Interviewer: The target is acetylglutamate kinase from Bacillales: MRDVPNRYQGLPPRSAEMLYQIVRKFYRGAVSHFDVIQERKAEVLAAANPCRMSQDDTSLRQAIKTLFLEFHFYTTCWLQMELALYRLARKDERLAQVHEAFQPEWKKHLDVRERLEKTDACVDEQFQQDASAWKIAEQDAYRFGDMIFTVDERSLQALHDFYQAIETARKSG

The starting design is a 78-residue minibinder: MELPKITVEDVKRLFRLHLKDAGISESYLNEYSERELKEMATMFKFWLAYKGIKAEDVDLEVFKRFYNFMMYGGFEDL

A model of the two together, with the target as the first chain:
């Protein structure tokens, strides 16, 4: 019989071990969700053909909306890792160095996530200039204001590097 | 999936109820920054959507399940 989880564990102050478990949890969630995203991208590409051929963008809009909800979840995992790391960094210079070193990557993902709070507006943005949303989908290069973003192997590699740096710093203490 | 309409104020209210039910001071909520509470609300919406729970069905017991997921449960529970 396993111990009943102490639901008050992690109440103030949250332990470093609890924060590392949160990092690990959301890292695993993001990695797992990467595969879901690739499936949604295939669905977007399939919907791009009708839009291209018939000028009816209904299916493509819905497919992109579904993809962007998955982007939102993935980037939320990045944010939850960053929030836990931020608290760890307050008391550990090694973690503070990791947090600062990865700012370009975590900031990009968090900025996209912030825009995705308004998912429908993000979807509309892909269609604002003309029926070129199917080209955006084929290029796998979505527009979030001035940012171009997708969840691809580069994003996943950055996630792996981020997590590895956190774990290396944790183990060196 | 469609995200339930849950606000940061909903999360704060439910968190206060959770603390009261646990006999813990409301001041514990001050250990969470506004940014952290905002992101908890976002994660709550995703969790509710994955569990198929509508916003109108959210109560303290639902919030407690979510809180346990956030703090102790693995992602396989989603």
């Amino acid at each position: 019989m396993r111990d009943v989880p102490n639901r008050y564990q992690g109440l103030p102050p949250r332990s470093a071990e609890m924060l590392y478990q949160i990092v690990r949890k959301f890292y695993r969630g993001a990695v797992s969700h990467f595969d879901v995203i690739q499936e949604r991208k295939a669905e977007v590409l399939a919907a791009a053909n009708p839009c291209r051929m018939s000028q009816d963008d209904t299916s493509l809009r819905q497919a992109i909306k579904t993809l962007f909800l998955e982007f939102h979840f993935y980037t939320t995992c990045w944010l939850q890792m960053e929030l836990a790391l931020y608290r760890l960094a307050r008391k550990d210079e090694r973690l503070a160095q990791v947090h600062e070193a990865f700012q370009p990557e975590w900031k990009k993902h968090l900025d996209v996530r912030e825009r995705l709070e308004k998912t429908d507006a993000c979807v509309d943005e892909q269609f604002q200039q003309d029926a070129s949303a199917w080209k955006i989908a084929e290029q796998d290069a979505y527009r979030f204001g001035d940012m171009i973003f997708t969840v691809d192997e580069r994003s996943l590699q950055a996630l792996h590097d981020f997590y590895q740096a956190i774990e290396t710093a944790r183990k060196s203490g | 999936m469609e995200l339930p309409k849950i606000t940061v104020e909903d999360v704060k209210r439910l968190f206060r109820l959770h603390l009261k039910d646990a006999g813990i001071s409301e001041s514990y909520l001050n250990e969470y920054s506004e940014r952290e509470l905002k992101e908890m609300a976002t994660m709550f919406k995703f969790w509710l959507a994955y569990k198929g729970i509508k916003a109108e069905d959210v109560d303290l017991e639902v919030f407690k399940r979510f809180y346990n997921f956030m703090m102790y449960g693995g992602f396989e529970d989603l």

What is the site like?

Designer: It has a helical face, where target F26, L69, H72 and F73 lie among charged residues such as K65, R87 and R113, and an N-terminal loop carrying target R2, R7, Y8 and L11. Every structure here is computed, and each swap's effect is read from a prediction model's score for the interface, with nothing measured. The starting design, our current lead, has no reliable placement on the target.

Interviewer: What do R35E and T42L, in the binder's third helix, do?

Designer: The mutant scores below the current lead. One swap reverses a charge and the other adds hydrophobic bulk, but without a trustworthy pose, contacts cannot explain the result.

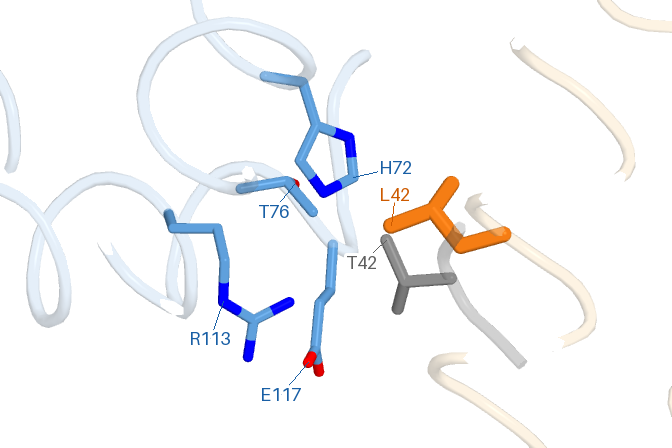
Binder T42L near target H72, T76, R113 and E117, with the old side chain gray, the new one orange and target residues blue. Here and below, any dashes link polar atoms that lie close in one sampled model; a bond that most other predictions lack is treated as absent in the text.

Interviewer: And F46E, in the same helix?

Designer: Predicted binding is reduced. An aromatic ring gives way to an acid, so hydrophobic surface may matter here, though the placement remains uncertain.

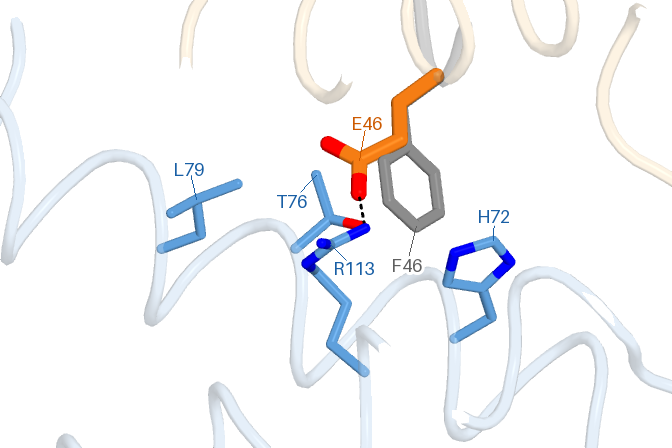
Binder F46E, with the old binder laid onto the new pose, near target H72, T76, L79 and R113.

Interviewer: What about F46N with A22L, in the first helix?

Designer: It is inferior by the score, and the pose is unresolved. That fits a preference for the ring at binder position 46, but the larger leucine could also be responsible.

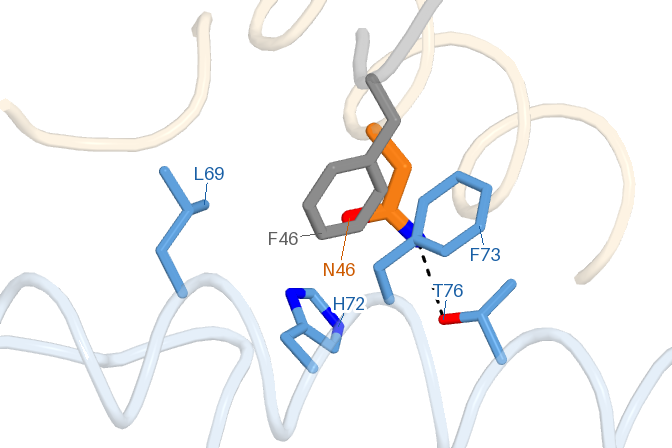
Binder F46N beside target L69, H72, F73 and T76.

Interviewer: How about M43A in the third helix with K64E in the fourth?

Designer: This mutant is predicted to bind worse. It trims a long hydrophobic side chain and reverses a charge, and I cannot separate the effects or assign dependable contacts.

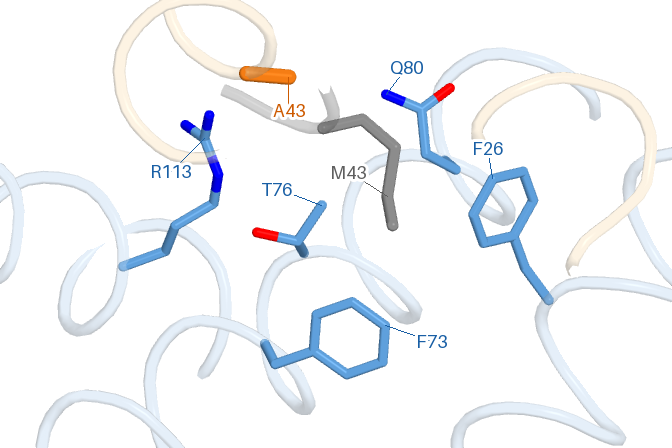
Binder M43A with target F26, F73, T76, Q80 and R113.

Interviewer: A22E together with R35E?

Designer: That scores below the current lead. Both swaps make the binder more negative, yet it finds no settled position at this arginine-rich site.

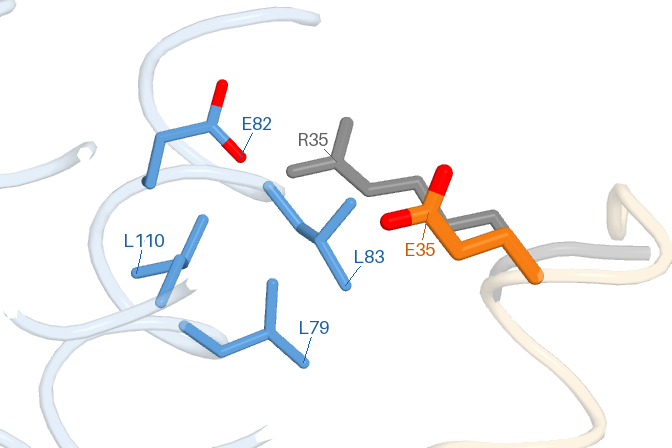
Binder R35E near target L79, E82, L83 and L110.

Interviewer: What happens with T42D and, in the fourth helix, M71V?

Designer: Predicted binding is essentially unchanged. An acid replaces threonine and a short branched side chain replaces methionine, leaving the pose in doubt. Neither is kept.

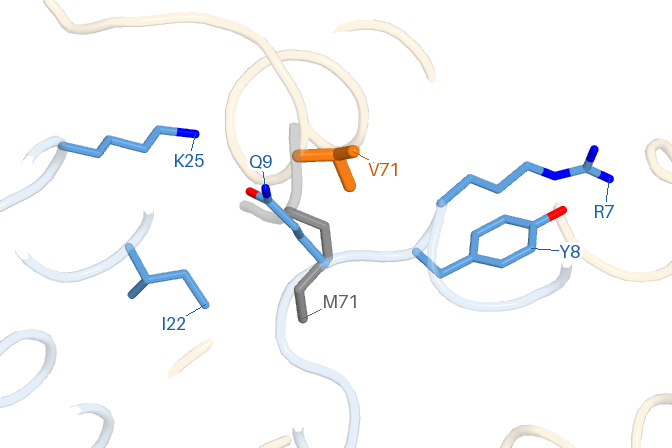
Binder M71V with target R7, Y8, Q9, I22 and K25.

Interviewer: And E39R, in the third helix?

Designer: It is inferior by the score. The acid may be preferable to a long positive side chain here, but neither version has reliable contacts to show why.

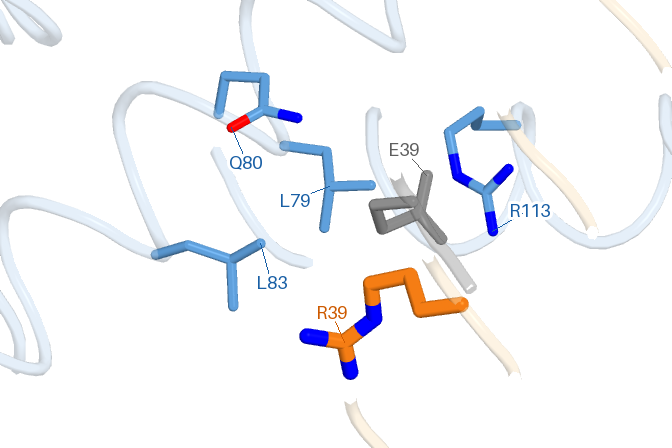
Binder E39R beside target L79, Q80, L83 and R113.

Interviewer: What about Y32F, in the loop after the second helix?

Designer: It scores about level with the current lead and is set aside. Removing the hydroxyl does nothing to settle the placement.

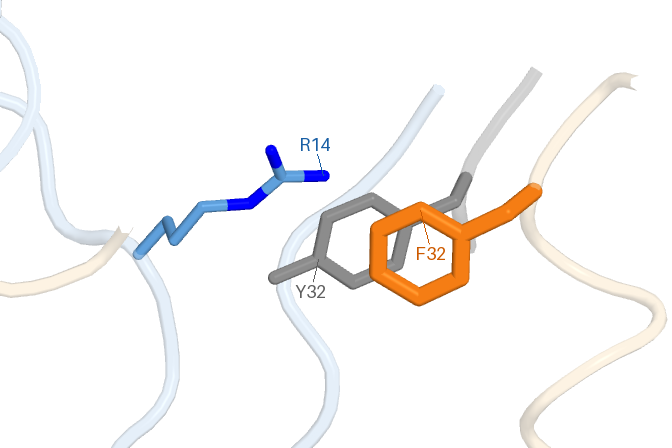
Binder Y32F near target R14.

Interviewer: G74E and F75R, in the binder's tail?

Designer: Predicted binding is reduced. Charged residues replace a flexible glycine and an aromatic ring, and with no clear pose, either could be the cause.

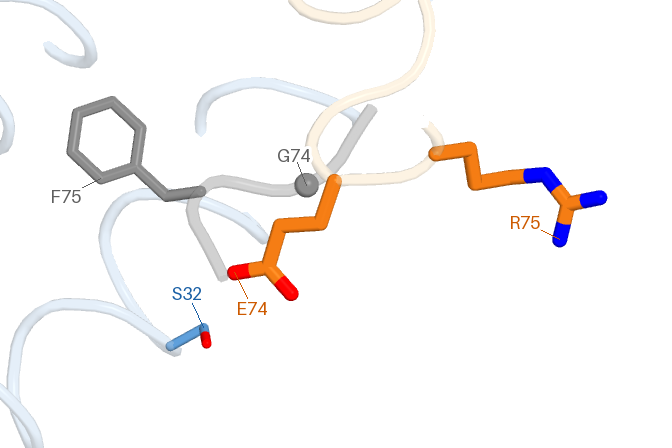
Binder G74E and F75R near target S32, with the old binder laid onto the new pose.

Interviewer: And G74D alone?

Designer: Predicted binding is about unchanged, so glycine stays. The pose is still uncertain, but tolerance of an acid here hints that F75R is the costlier half of the previous pair.

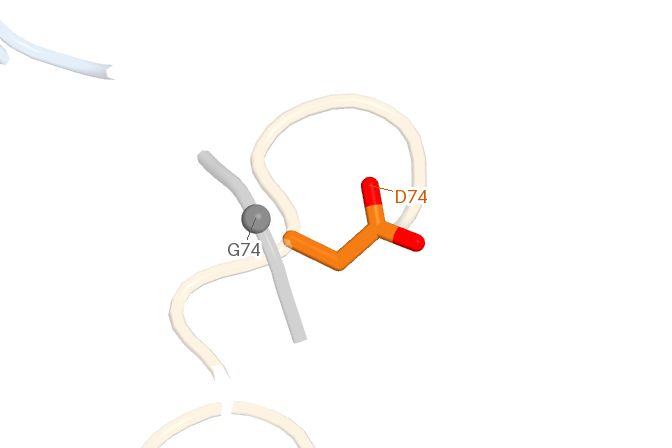
Binder G74D, with the old binder laid onto the new pose and no target residue close enough to draw.

Interviewer: How does E39W with F75L fare?

Designer: It is predicted to bind worse. A bulky ring replaces the acid while the tail loses an aromatic, and no credible pose emerges to explain the drop.

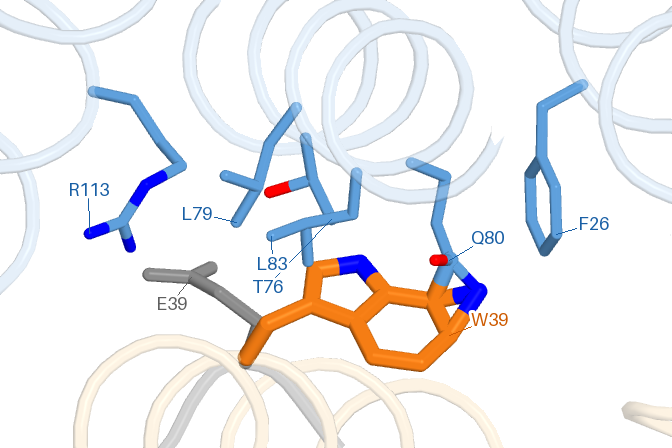
Binder E39W among target F26, T76, L79, Q80, L83 and R113.

Interviewer: What about E31M, in the second helix, with F75I?

Designer: It scores below the current lead, still the starting design, and its placement is unreliable. Arginine, leucine and isoleucine at binder position 75 all appear in inferior mutants, though always beside another swap.

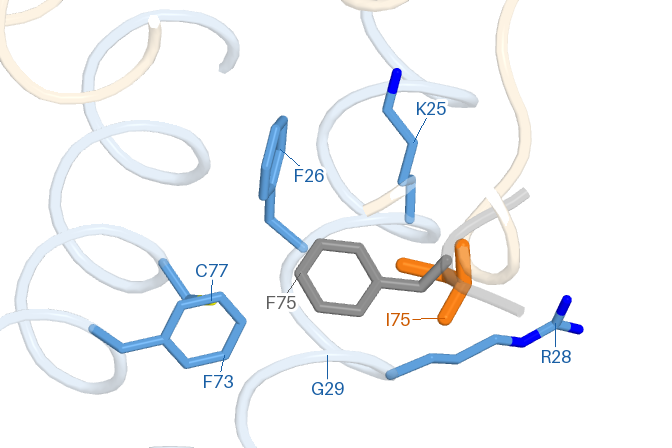
Binder F75I with target K25, F26, R28, G29, F73 and C77.

Interviewer: And T42A with K64E?

Designer: This mutant is far superior by the score and becomes the current lead. The binder now has a well-defined pose. Its A42 rests against target R113 and makes a backbone hydrogen bond to target H72, while its E64 forms a salt bridge with target R2. I infer that alanine lets the helices approach closely, and that glutamate suits the positive loop. K64E also appears in the inferior M43A mutant, so it does not guarantee a gain.

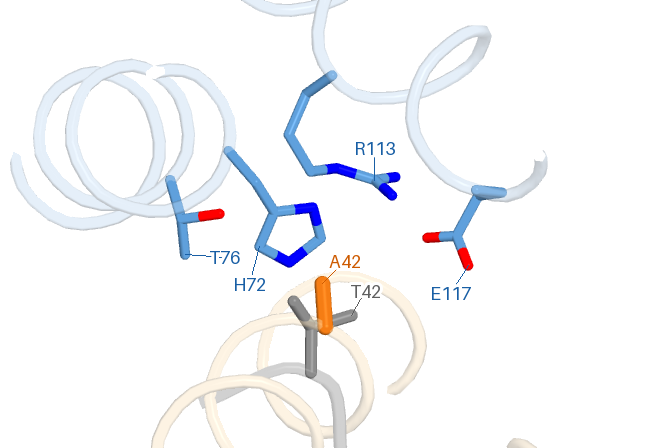
Binder T42A near target H72, T76, R113 and E117.

Interviewer: What do H18A and D21E, in the first helix, do?

Designer: Predicted binding is improved, and both carry forward. Binder H18 only grazes target R7, whereas A18 packs against target Y8. Binder D21 has a salt bridge with target R2, while E21 just brushes target R7.

Nearby, binder E64 gives up its bridge to target R2 and lies against target R7. Binder Y67 gains contact with target Y8, and its hydrogen bond moves from the backbone of target G10 to that of Q9. Better packing around the target's Y8 ring may outweigh the lost bridges, but neither swap can take sole credit.

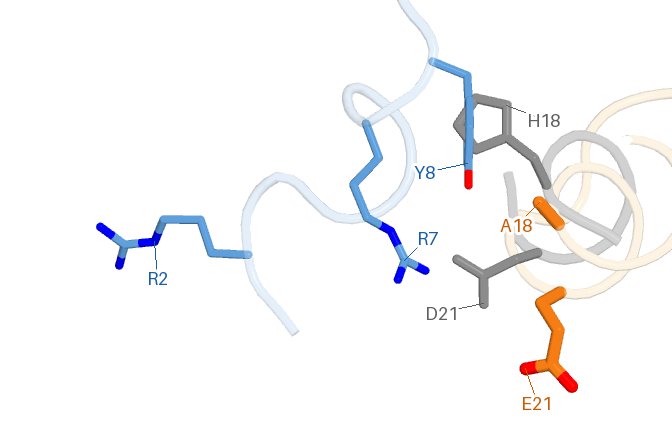
Binder H18A and D21E beside target R2, R7 and Y8.

Interviewer: How about E2L, at the binder's N-terminus, with Y32Q?

Designer: That scores far below the current lead. Binder E2 makes a salt bridge with target K65, although it also sits near the like-charged target D120, and leucine holds no steady contact. Binder Y32 lies against target P12 and hydrogen-bonds to target R14, whereas glutamine only skims target P12 and R87.

Other packing shifts too: binder Y28 and E31 lose target L11 and P12 respectively, while binder F15 and M71 gain target P12 and I22. The lost charge pair, the lost ring against proline, or both could explain the drop.

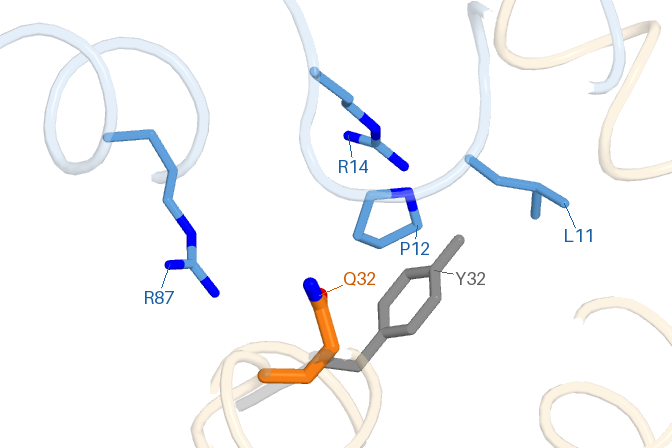
Binder Y32Q with target L11, P12, R14 and R87.

Interviewer: And A42T, restoring the threonine?

Designer: Predicted binding is greatly reduced, so alanine stays. Binder A42 sits against target R113, and with threonine the whole pose becomes unreliable, even with binder E64 present. This isolates position 42. Threonine's branched side chain probably crowds a tight spot, which also fits the lack of gain in the paired mutants carrying leucine or aspartate there.

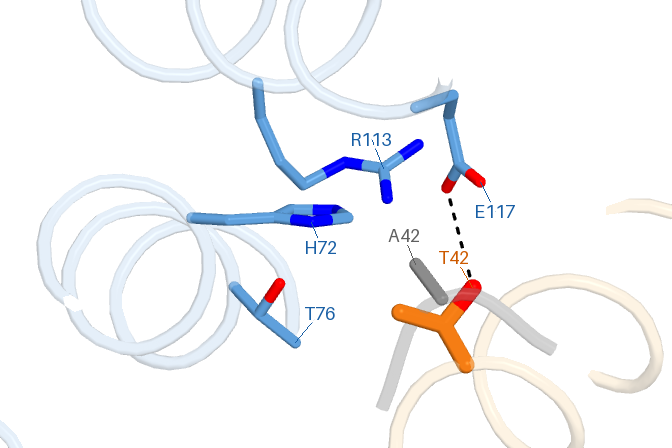
Binder A42T near target H72, T76, R113 and E117.

Interviewer: What about L17E, in the first helix?

Designer: It is predicted to bind better and becomes the current lead. Neither leucine nor glutamate touches the target consistently, so the effect looks indirect. Binder E21 gains a salt bridge with target R7 and binder F63 meets target Y8, while binder E64 loses its packing against target R7. Extra negative charge may suit the positive loop, but the contacts do not establish that.

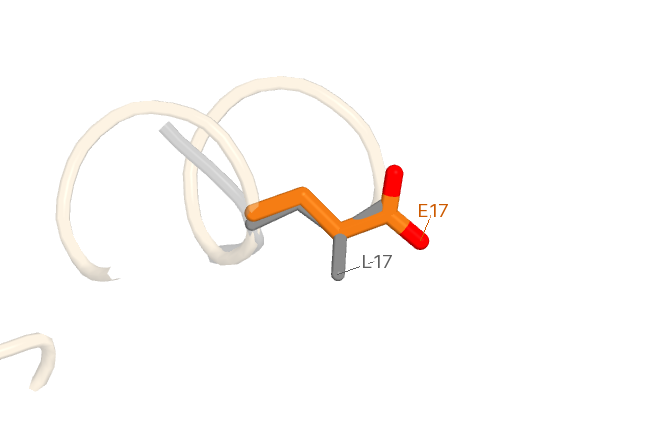
Binder L17E, with no target residue close enough to draw.

Interviewer: Which design is best overall?

Designer: That mutant, which scores far above the start and has a confidently predicted interface. It carries L17E, H18A, D21E, T42A and K64E: MELPKITVEDVKRLFREALKEAGISESYLNEYSERELKEMAAMFKFWLAYKGIKAEDVDLEVFERFYNFMMYGGFEDL

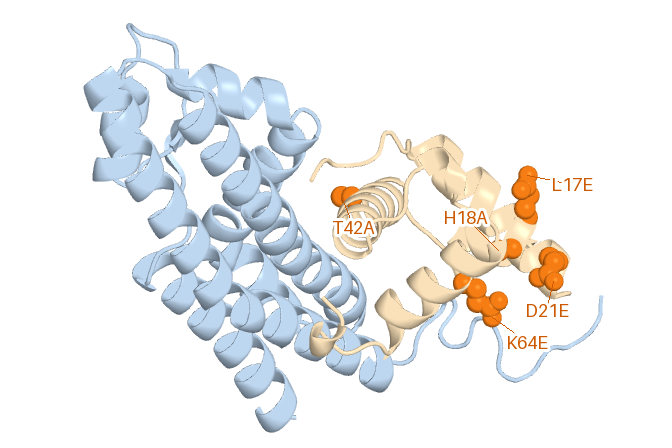
The whole final complex, with the target pale blue, the binder pale orange and side chains that differ from the start as orange spheres.

Interviewer: So what does this target want from a binder?

Designer: Most clearly, the predictions favor a small alanine at binder position 42, against target H72 and R113. Beside it, they favor large hydrophobic side chains: binder M43, F46 and F75 together cover target F26, L69 and F73.

At the target's loop, they favor nonpolar packing around Y8 and L11, supplied by binder F15, A18, L19, F63 and Y67, with the ring of binder Y32 against target P12. Acids meet the positive residues: binder E21 and E64 pair with target R7, binder E39 with target R113, and binder E2 with target K65. Many of these preferences rest on paired swaps or modelled contacts alone.

The predictions argue against bulk or branching at binder position 42, polar replacements at 46, a positive charge at 39, and removing binder E2 and Y32 together. Acids also need careful placement: binder R35 pairs with target E82 in the final model, and both mutants reversing that charge score lower.